The target was a nitroreductase family deazaflavin-dependent oxidoreductase from Amycolatopsis, or possibly one domain of it: MIFLTTTGARTGKKHRVTLGALDIDGRLVVVASAMGSPKHPAWYHNLRHNPLVTVETEAETFEAEAVLPPDRDELFAAVVEREPGFADYQARTTRVLPVVELRRLDG

The starting binder was an antibody Fv with these heavy and light variable domains: VH: QVQLQESGPGLVAPSQSLSITCTVSGFSLTSYDVNWVRQPPGKGLEWLGMIETRGRTSYNSALKSRLSISKDNSKSQVFLKMNSLHTDDTARYYCARADDPFMAYWGQGTTLTVSS VL: DIVLTQSPASLSASVGETVTITCRASGNVDENFAWYQQKQGKSPQLLVYSVNFLLDGVPSRFSGSGSGTQYSLKINSLQPEDFGSYYCQHHYRYTRTFGGGTKLEIK

Backbone model:
Amino acid sequence: MIFLTTTGARTGKKHRVTLGALDIDGRLVVVASAMGSPKHPAWYHNLRHNPLVTVETEAETFEAEAVLPPDRDELFAAVVEREPGFADYQARTTRVLPVVELRRLDG
Amino acid sequence: QVQLQESGPGLVAPSQSLSITCTVSGFSLTSYDVNWVRQPPGKGLEWLGMIETRGRTSYNSALKSRLSISKDNSKSQVFLKMNSLHTDDTARYYCARADDPFMAYWGQGTTLTVSS
Amino acid sequence: DIVLTQSPASLSASVGETVTITCRASGNVDENFAWYQQKQGKSPQLLVYSVNFLLDGVPSRFSGSGSGTQYSLKINSLQPEDFGSYYCQHHYRYTRTFGGGTKLEIK
């Protein structure tokens, strides 16, 4: 579980959201599932407009770049292997659930 | 089919300890967090705590000194322990599966009465 | 911990009326907000998640709204099955808090 801070696309205001996150072979991943809703969650729209995000874990807080990885399908399959419920969320909707990788910024 | 079932002692004397078991089926405890919630008779819902897939626990800050949540993934069981019971702890106790992190599936609850 | 102040505590209404239940948070909870319904003698049921997303099977006469610290649940054209108790809930960071509840009764 992480706390993700995004910048509102229209307002410029910070939005903080509690998300499940997975570590897939050293990659920090969140899925914009919204429990299979036909609409993307607001935090996904925000990071599409401004990919610079703040990530808070239990251990640390750091700046990251939110990336839509080209290997999305393989990464989603790895997510489903660990958390089968994501397949159920995908089955509820025709939208392809975005997989977002949070890449730490060193400077 | 996702199911959660609570079982507990029903009646306990004040100052003693409560132990309630949540037995789950239709999902793995390695895949979903589980929350505990109680409801005193005629009153509202009170979140007690949760245990995450990897075993991290979080508690209601007003009650955390008396609460302990643990689980056994292989037995599909989550455990709630509460020490130093008061009559105010009389309530219906629920376990619920969190779907990131919304409590989408609830057990039927079990009633605990704390009375001498 | 963030406190949720829910109002009204009880509400009498007739079938066919429209009602609004409000919930105020003591701090910003952003999208970390849900509504639960509890019918007499039954377990609570998730109704609305992420502020305004309806769980599958929930009638479209229900709608959630709000941002920051102010949230509302609106029920259009009340039906007999809508009477019961309603609870707001936040999941901001590691803790959860329910509002005090609103009992919706037949007038």
């Amino acid at each position: 579980m992480i706390f993700l801070t995004t910048t509102g696309a229209r307002t410029g205001k910070k939005h903080r959201v509690t998300l499940g996150a997975l570590d897939i072979d050293g990659r920090l991943v969140v899925v914009a599932s919204a429990m299979g809703s036909p609409k993307h969650p607001a935090w996904y729209h925000n990071l599409r407009h401004n990919p610079l995000v703040t990530v808070e874990t239990e251990a640390e807080t750091f700046e990251a770049e939110a990336v839509l990885p080209p290997d999305r399908d393989e990464l989603f399959a790895a997510v489903v292997e660990r958390e089968p419920g994501f397949a159920d969320y995908q089955a509820r909707t025709t939208r392809v659930l975005p997989v977002v990788e949070l890449r730490r910024l060193d400077g | 089919q996702v199911q959660l079932q609570e079982s507990g002692p029903g009646l306990v004397a004040p100052s003693q300890s409560l132990s309630i078991t949540c037995t789950v089926s239709g999902f793995s405890l390695t895949s979903y967090d589980v929350n505990w919630v109680r409801q005193p008779p005629g009153k509202g819902l009170e979140w007690l705590g949760m245990i995450e897939t990897r075993g991290r626990t979080s508690y209601n800050s007003a009650l955390k000194s008396r609460l302990s949540i643990s689980k056994d993934n292989s037995k599909s069981q989550v455990f709630l322990k509460m020490n130093s019971l008061h009559t105010d702890d009389t309530a219906r106790y629920y376990c619920a599966r969190a779907d990131d992190p919304f409590m989408a599936y609830w057990g039927q609850g079990t009633t605990l009465t704390v009375s001498s | 911990d963030i406190v949720l102040t829910q109002s009204p505590a009880s509400l009498s209404a007739s079938v066919g009326e429209t009602v609004t239940i409000t919930c105020r948070a003591s701090g910003n909870v952003d999208e970390n907000f849900a509504w639960y319904q509890q019918k007499q003698g039954k377990s609570p049921q998730l109704l609305v998640y992420s502020v305004n997303f309806l769980l599958d099977g929930v009638p479209s006469r229900f709608s959630g709204s709000g941002s920051g610290t102010q949230y509302s649940l609106k029920i259009n054209s009340l039906q007999p099955e809508d009477f019961g108790s309603y609870y707001c809930q936040h999941h901001y960071r590691y803790t959860r808090t329910f509002g005090g509840g609103t009992k919706l009764e037949i007038k």

Nothing was tested at the bench: the structures and all effects on binding were model predictions. Residues are numbered sequentially along each chain. Those called heavy or light belong to the antibody, and all others to the target.

The site centred on a target strand running through His15, Arg16, Val17 and Thr18, which met the light chain's CDR-L1 and CDR-L3 loops. CDR-L3 also covered hydrophobic Met1 and Phe3. Residues from both chains surrounded a target loop bearing Ala34 and Met35, while the heavy chain reached Glu58 and the helical residue Tyr89. Each mutant was built on the baseline, the best design up to that point, and compared with it.

Serine in place of light Asn32 ranked far lower. In CDR-L1, the asparagine had hydrogen-bonded to the backbone of Arg16 and Thr18 while resting against Val17. The mutant could not be placed reliably on the target. An amide can both donate and accept hydrogen bonds along a strand's edge, and the shorter serine probably could not span the same distance.

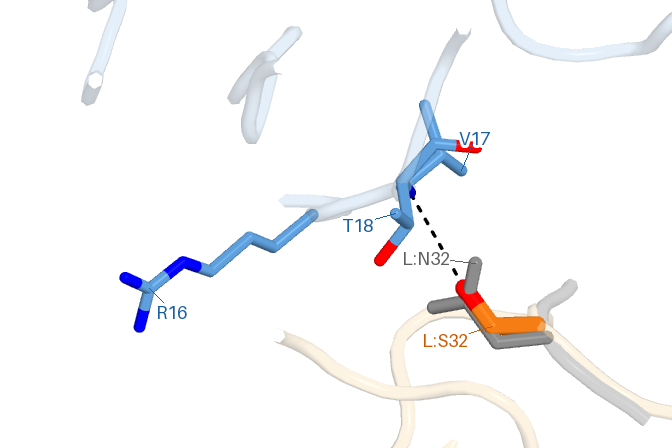
Serine in place of light Asn32 near Arg16, Val17 and Thr18, with the old side chain gray, the new one orange and target residues blue. In every panel, a dashed line is a polar contact in that particular model; a bond that most other predictions lack is treated as absent in the text.

Valine in place of heavy Ala104, together with aspartate in place of light Asn52, sent computed binding up, and the pair became the baseline. The valine, in CDR-H3, only grazed Met35, as alanine had, and neither residue at the CDR-L2 position held a contact with the target. Heavy Asp99 lost touch with Met35, and light Tyr92 lost its hydrogen bond to Arg16. These contacts did not explain the gain, and neither change could be credited alone.

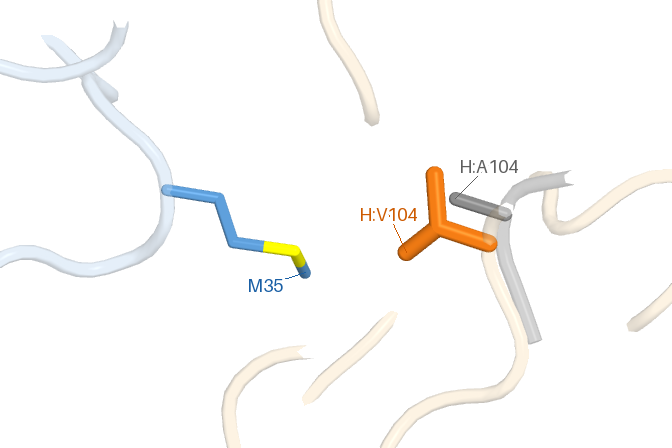
Valine in place of heavy Ala104, beside Met35.

With arginine in place of heavy Glu52, the design ranked lower. This CDR-H2 position stayed against Met1 and acquired a salt bridge to Glu58. Light Tyr92 bonded to Arg16 again and light Tyr94 met Glu58, although light Phe53 left His40. The contacts gave no clear reason for the decline, but an added salt bridge was evidently no guarantee of improvement.

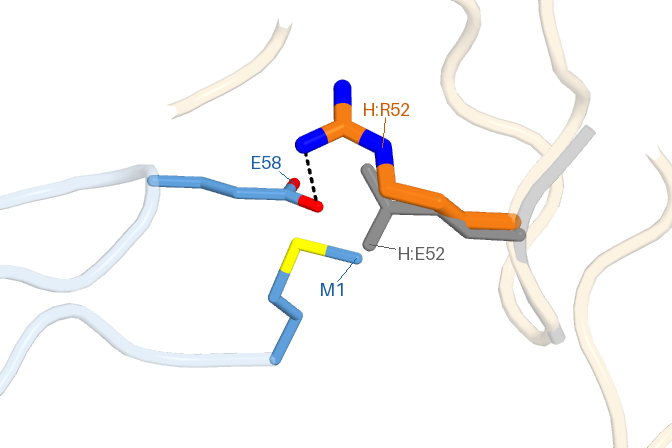
Arginine in place of heavy Glu52, with Met1 and Glu58.

Lysine in place of heavy Arg56 left computed binding essentially unchanged, and the baseline stood. Both side chains lay against Glu58, but only arginine formed a salt bridge. That CDR-H2 bridge apparently contributed little, or a nearby positive charge served equally well.

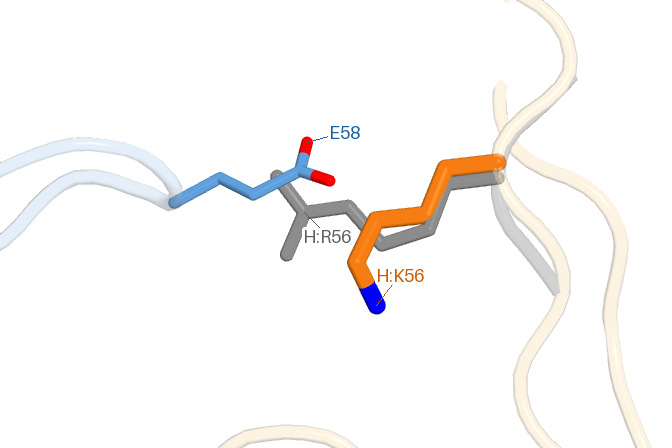
Lysine in place of heavy Arg56, beside Glu58.

Computed binding fell sharply with glutamate in place of light Asp30. The CDR-L1 aspartate had hydrogen-bonded to the backbone of Arg16, and the mutant yielded no dependable binding geometry. Since the charge was the same, the likely fault was the extra methylene, which would carry the carboxylate past its partner.

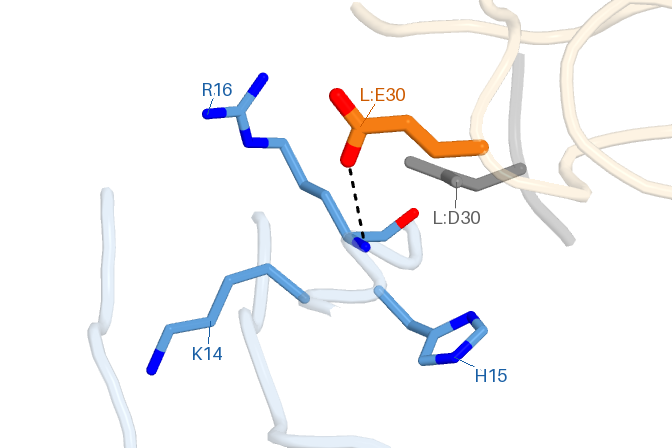
Glutamate in place of light Asp30, near Lys14, His15 and Arg16.

A mutant with tryptophan in place of light Asn32 ranked far lower. Its position on the target was uncertain. The large indole offered more hydrophobic surface for Val17, but presumably could not reproduce the amide's bonds to the Arg16 and Thr18 backbone.

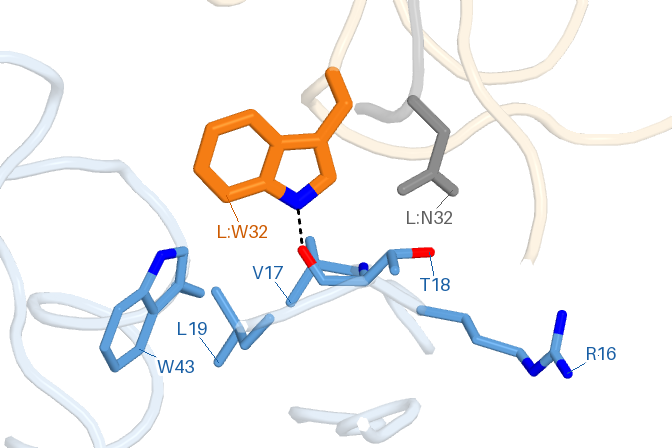
Tryptophan in place of light Asn32, among Arg16, Val17, Thr18, Leu19 and Trp43.

Proline in place of light Arg93 brought computed binding down steeply, leaving no trustworthy model of the complex. The CDR-L3 arginine had lain against Phe3 and formed a salt bridge with Glu56, though it sat close to the similarly charged Arg16. Its backbone had hydrogen-bonded to Thr18. Proline lacks an amide hydrogen and restricts backbone rotation, so it may have distorted the loop.

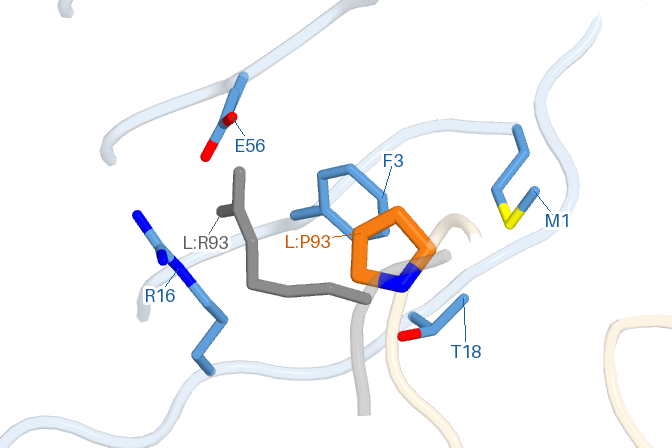
Proline in place of light Arg93, overlaid on the baseline pose near Met1, Phe3, Arg16, Thr18 and Glu56.

Combining proline in place of light Arg93 with phenylalanine in place of light Tyr94 ranked far below the baseline. The tyrosine had covered Met1 and Phe3, as phenylalanine in principle could, but no convincing arrangement emerged. Because proline alone had been so damaging, this mutant revealed little about the phenylalanine.

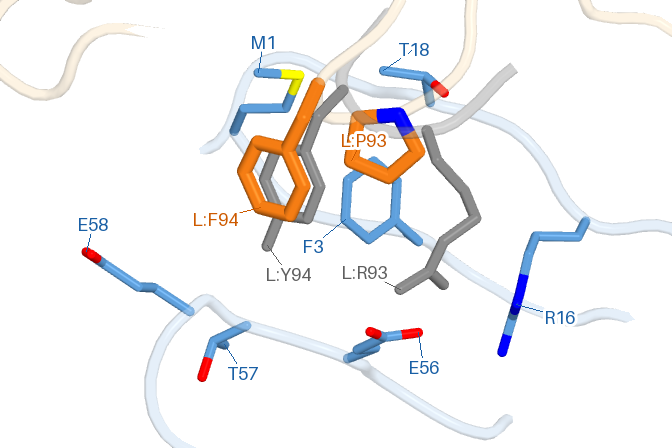
Proline and phenylalanine in place of light Arg93 and Tyr94, overlaid on the baseline pose near Met1, Phe3, Arg16, Thr18 and Glu58.

Arginine in place of light Asn32, paired with tyrosine in place of light Leu55, caused a large drop in computed binding. The docking was too uncertain to supply new contacts. The CDR-L2 leucine had only brushed Met35, whereas the asparagine had held the strand near positively charged Arg16. The arginine was therefore the likelier cause, although the changes were not separated.

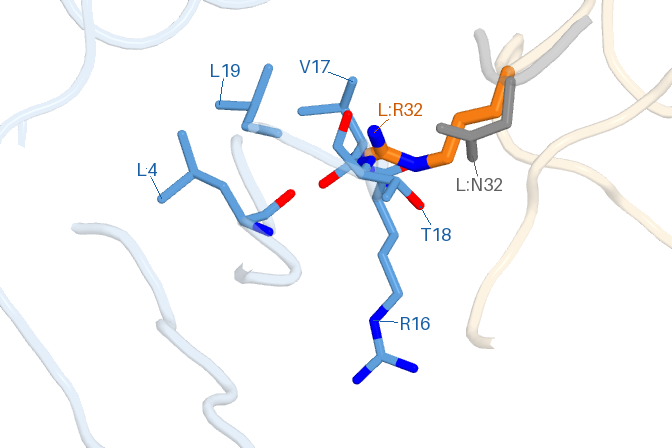
Arginine in place of light Asn32, overlaid on the baseline pose near Arg16, Val17, Thr18 and Leu19.

The design ranked lower with glutamate in place of heavy Asp100 and arginine in place of light Tyr92. The CDR-H3 aspartate had no persistent contact in this baseline, while glutamate bonded to Ser33, lay against Met35 and Tyr89, and bonded to Tyr89 through its own backbone. In CDR-L3, the tyrosine had rested on Arg16; the arginine touched Phe3 and brought a positive charge close to Arg16. Elsewhere, heavy Tyr32 shifted its hydrogen bond from Gly85 to Asp88, and heavy Ser31 and Glu52 left Arg82 and Met1, respectively. Repulsion from Arg16 may have outweighed the new contacts, but neither change was tried alone.

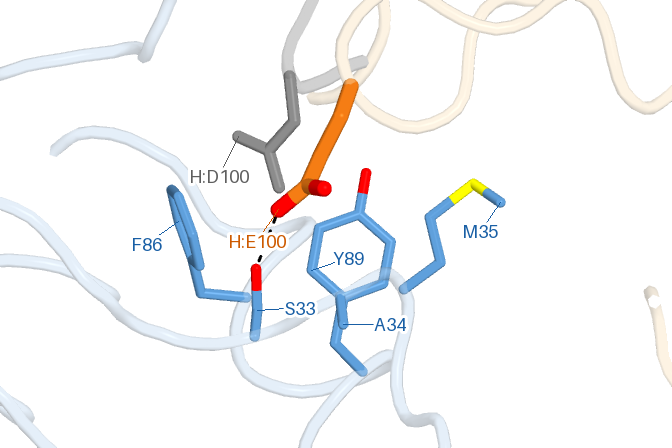
Glutamate in place of heavy Asp100, near Ser33, Ala34, Met35, Phe86 and Tyr89.

Phenylalanine in place of light Leu55 ranked about level with the baseline and was not kept. The ring made fuller contact with Met35 than leucine had. Aromatic rings suit methionine, but several antibody residues already surrounded this one, perhaps leaving little to gain.

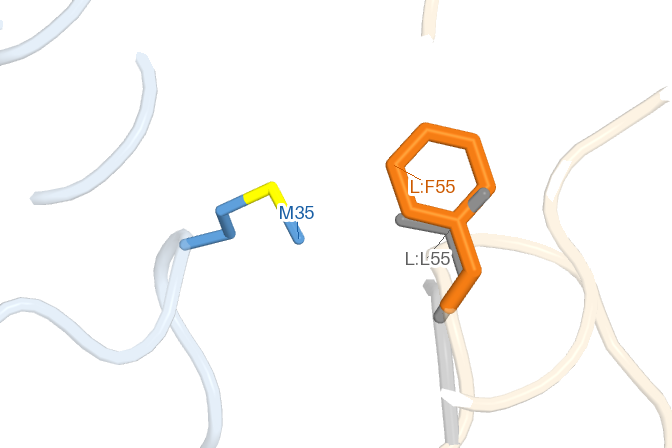
Phenylalanine in place of light Leu55, beside Met35.

Methionine in place of light Asn32 drove computed binding far down, with no well-defined placement on the target. Its flexible side chain might have suited Val17 but offered no amide for the strand backbone. Smaller, larger and nonpolar replacements had now all fared poorly, suggesting that both the length and the polar groups of asparagine mattered.

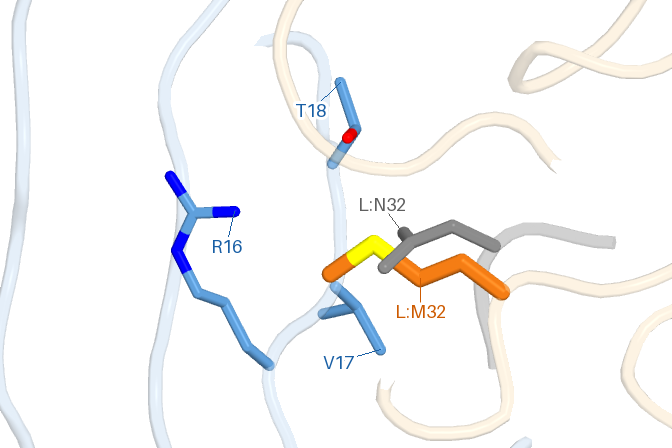
Methionine in place of light Asn32, near Arg16, Val17 and Thr18.

Glutamine in place of light Tyr94 ranked much lower, and the model could not settle on a complex. The aromatic ring had covered Met1 and Phe3. A flexible polar side chain was probably a poor substitute on this hydrophobic patch, and it could not match tyrosine's reach.

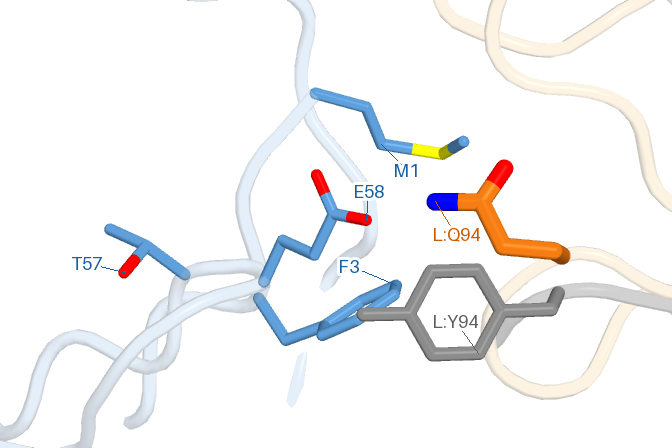
Glutamine in place of light Tyr94, overlaid on the baseline pose near Met1, Phe3, Thr57 and Glu58.

With glutamine in place of light Arg93, computed binding went up, giving a new baseline. Glutamine touched Phe3 only lightly and kept neither the Glu56 salt bridge nor the backbone bond to Thr18. Heavy Glu52 also left Met1. However, the positive charge beside Arg16 was gone, and the backbone of light Tyr92 now bonded to that residue. Relief of repulsion plausibly explained the gain. It also suggested that proline's fault had been its effect on the loop's shape, since arginine's contacts proved dispensable.

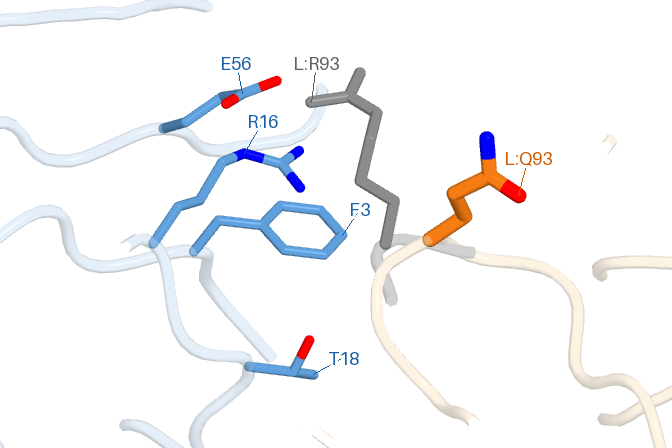
Glutamine in place of light Arg93, near Phe3, Arg16, Thr18 and Glu56.

Leucine in place of heavy Pro101 ranked higher and was carried forward. Proline had touched Thr18, whereas leucine extended from CDR-H3 to Leu19 as well. Heavy Tyr32 exchanged its bond to the Gly85 backbone for one to Asp88 while lying against Gly85, and heavy Thr53 bonded to Glu83. Bonds from heavy Ser31 to Arg82 and heavy Asp99 to Tyr89 disappeared. The benefit probably came from wider hydrophobic contact, perhaps helped by a less constrained loop.

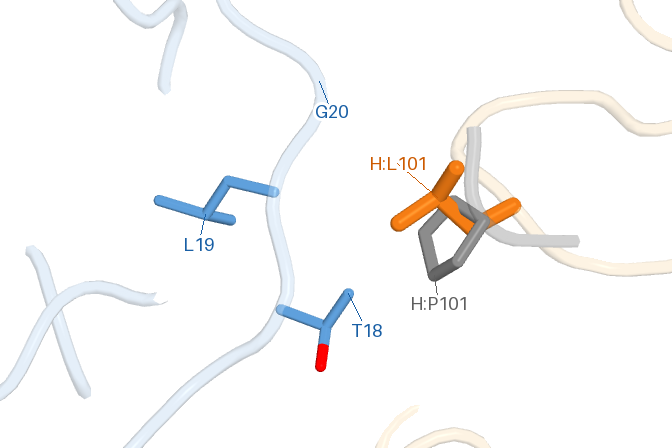
Leucine in place of heavy Pro101, near Thr18, Leu19 and Gly20.

Threonine in place of heavy Met50, with isoleucine in place of heavy Leu101, lowered computed binding greatly. The CDR-H2 methionine had lain against Met1, but threonine made no lasting contact. Isoleucine left Thr18 and Leu19 and merely skimmed Met1. Heavy Asp100 lost the hydrogen bonds it had by then formed around Ser33, and new contacts from light Asp30 to Arg16, Val17 and Thr18 did not compensate. Isoleucine's branching near the backbone may have displaced CDR-H3, though either change could have been responsible.

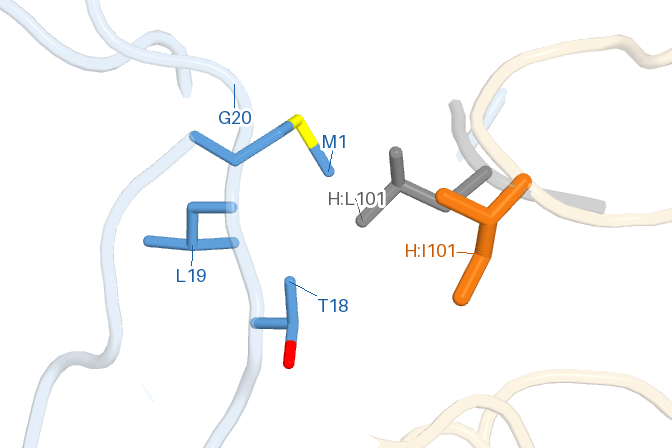
Isoleucine in place of heavy Leu101, with Met1, Thr18, Leu19 and Gly20.

The mutant with methionine in place of heavy Asp100 ranked far lower. In this baseline, the aspartate hydrogen-bonded to Ser33, the backbone of Ala34 and Met35, and, through its own backbone, Tyr89. Methionine remained against Met35 and Tyr89 and added Phe86, but made none of those bonds. Heavy Tyr32 and Thr53 lost their bonds to Asp88 and Glu83, although heavy Tyr32 and Asp99 regained theirs to Gly85 and Tyr89. Hydrophobic contact apparently could not replace a carboxylate nestled against the loop's polar groups.

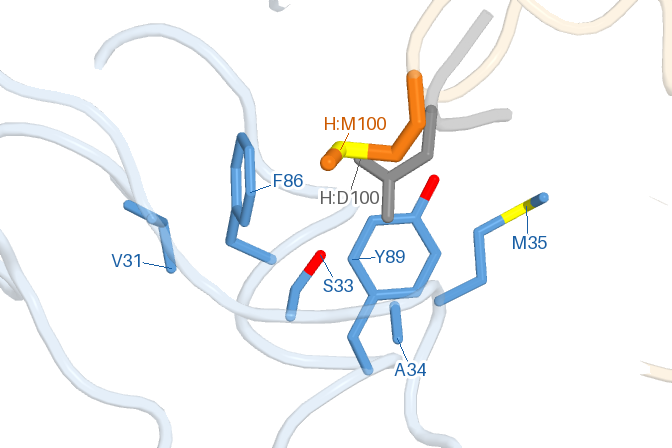
Methionine in place of heavy Asp100, near Ser33, Ala34, Met35, Phe86 and Tyr89.

Computed binding went down markedly with phenylalanine in place of light Tyr94. The ring still covered Met1 and Phe3, but the contact with Glu58 and the hydrogen bond to its backbone, both present in this baseline, were lost. Light Glu31 also moved from Val17 to Ala42. Since only a hydroxyl had been removed, this result and the glutamine mutant together implied a need for an aromatic ring with a polar tip.

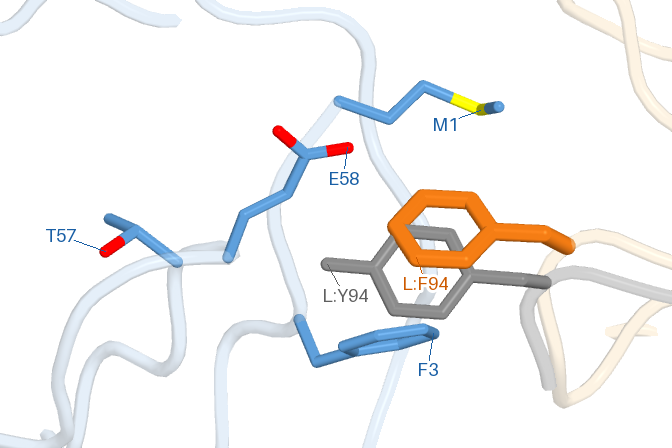
Phenylalanine in place of light Tyr94, near Met1, Phe3, Thr57 and Glu58.

The best design thus carried valine in place of heavy Ala104, leucine in place of heavy Pro101, aspartate in place of light Asn52 and glutamine in place of light Arg93. It ranked far higher than the start, and its interface was predicted with confidence.

Its sequences were: VH: QVQLQESGPGLVAPSQSLSITCTVSGFSLTSYDVNWVRQPPGKGLEWLGMIETRGRTSYNSALKSRLSISKDNSKSQVFLKMNSLHTDDTARYYCARADDLFMVYWGQGTTLTVSS VL: DIVLTQSPASLSASVGETVTITCRASGNVDENFAWYQQKQGKSPQLLVYSVDFLLDGVPSRFSGSGSGTQYSLKINSLQPEDFGSYYCQHHYQYTRTFGGGTKLEIK

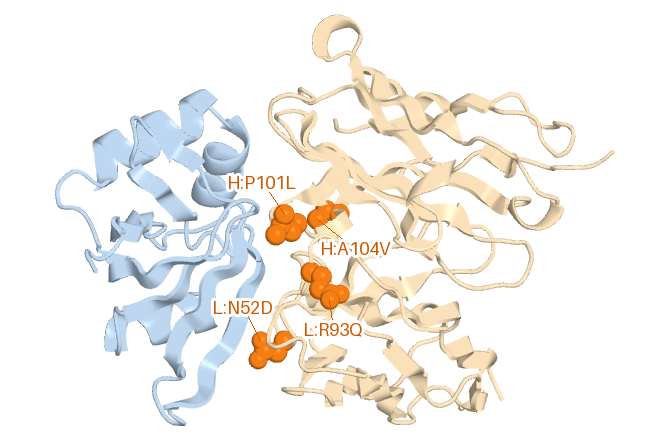
The final complex, with the target pale blue, the binder pale orange and side chains differing from the start as orange spheres.

Overall, the predictions favored short polar side chains fitted to the target's backbone: light Asp30 and Asn32 along the strand from Arg16 to Thr18, and heavy Asp100 at the loop from Ser33 to Met35. They favored leucine at heavy 101 against Thr18 and Leu19, and tyrosine at light 94, its ring over Met1 and Phe3 and its hydroxyl toward Glu58. Near Arg16, neutral glutamine at light 93 was preferred to arginine. Further bulk at light 55 and an added salt bridge to Glu58 brought no predicted benefit. The changes to avoid were proline at light 93, positive charge near Arg16, and any that altered the reach or removed the polar groups of the side chains bonded to the target's backbone.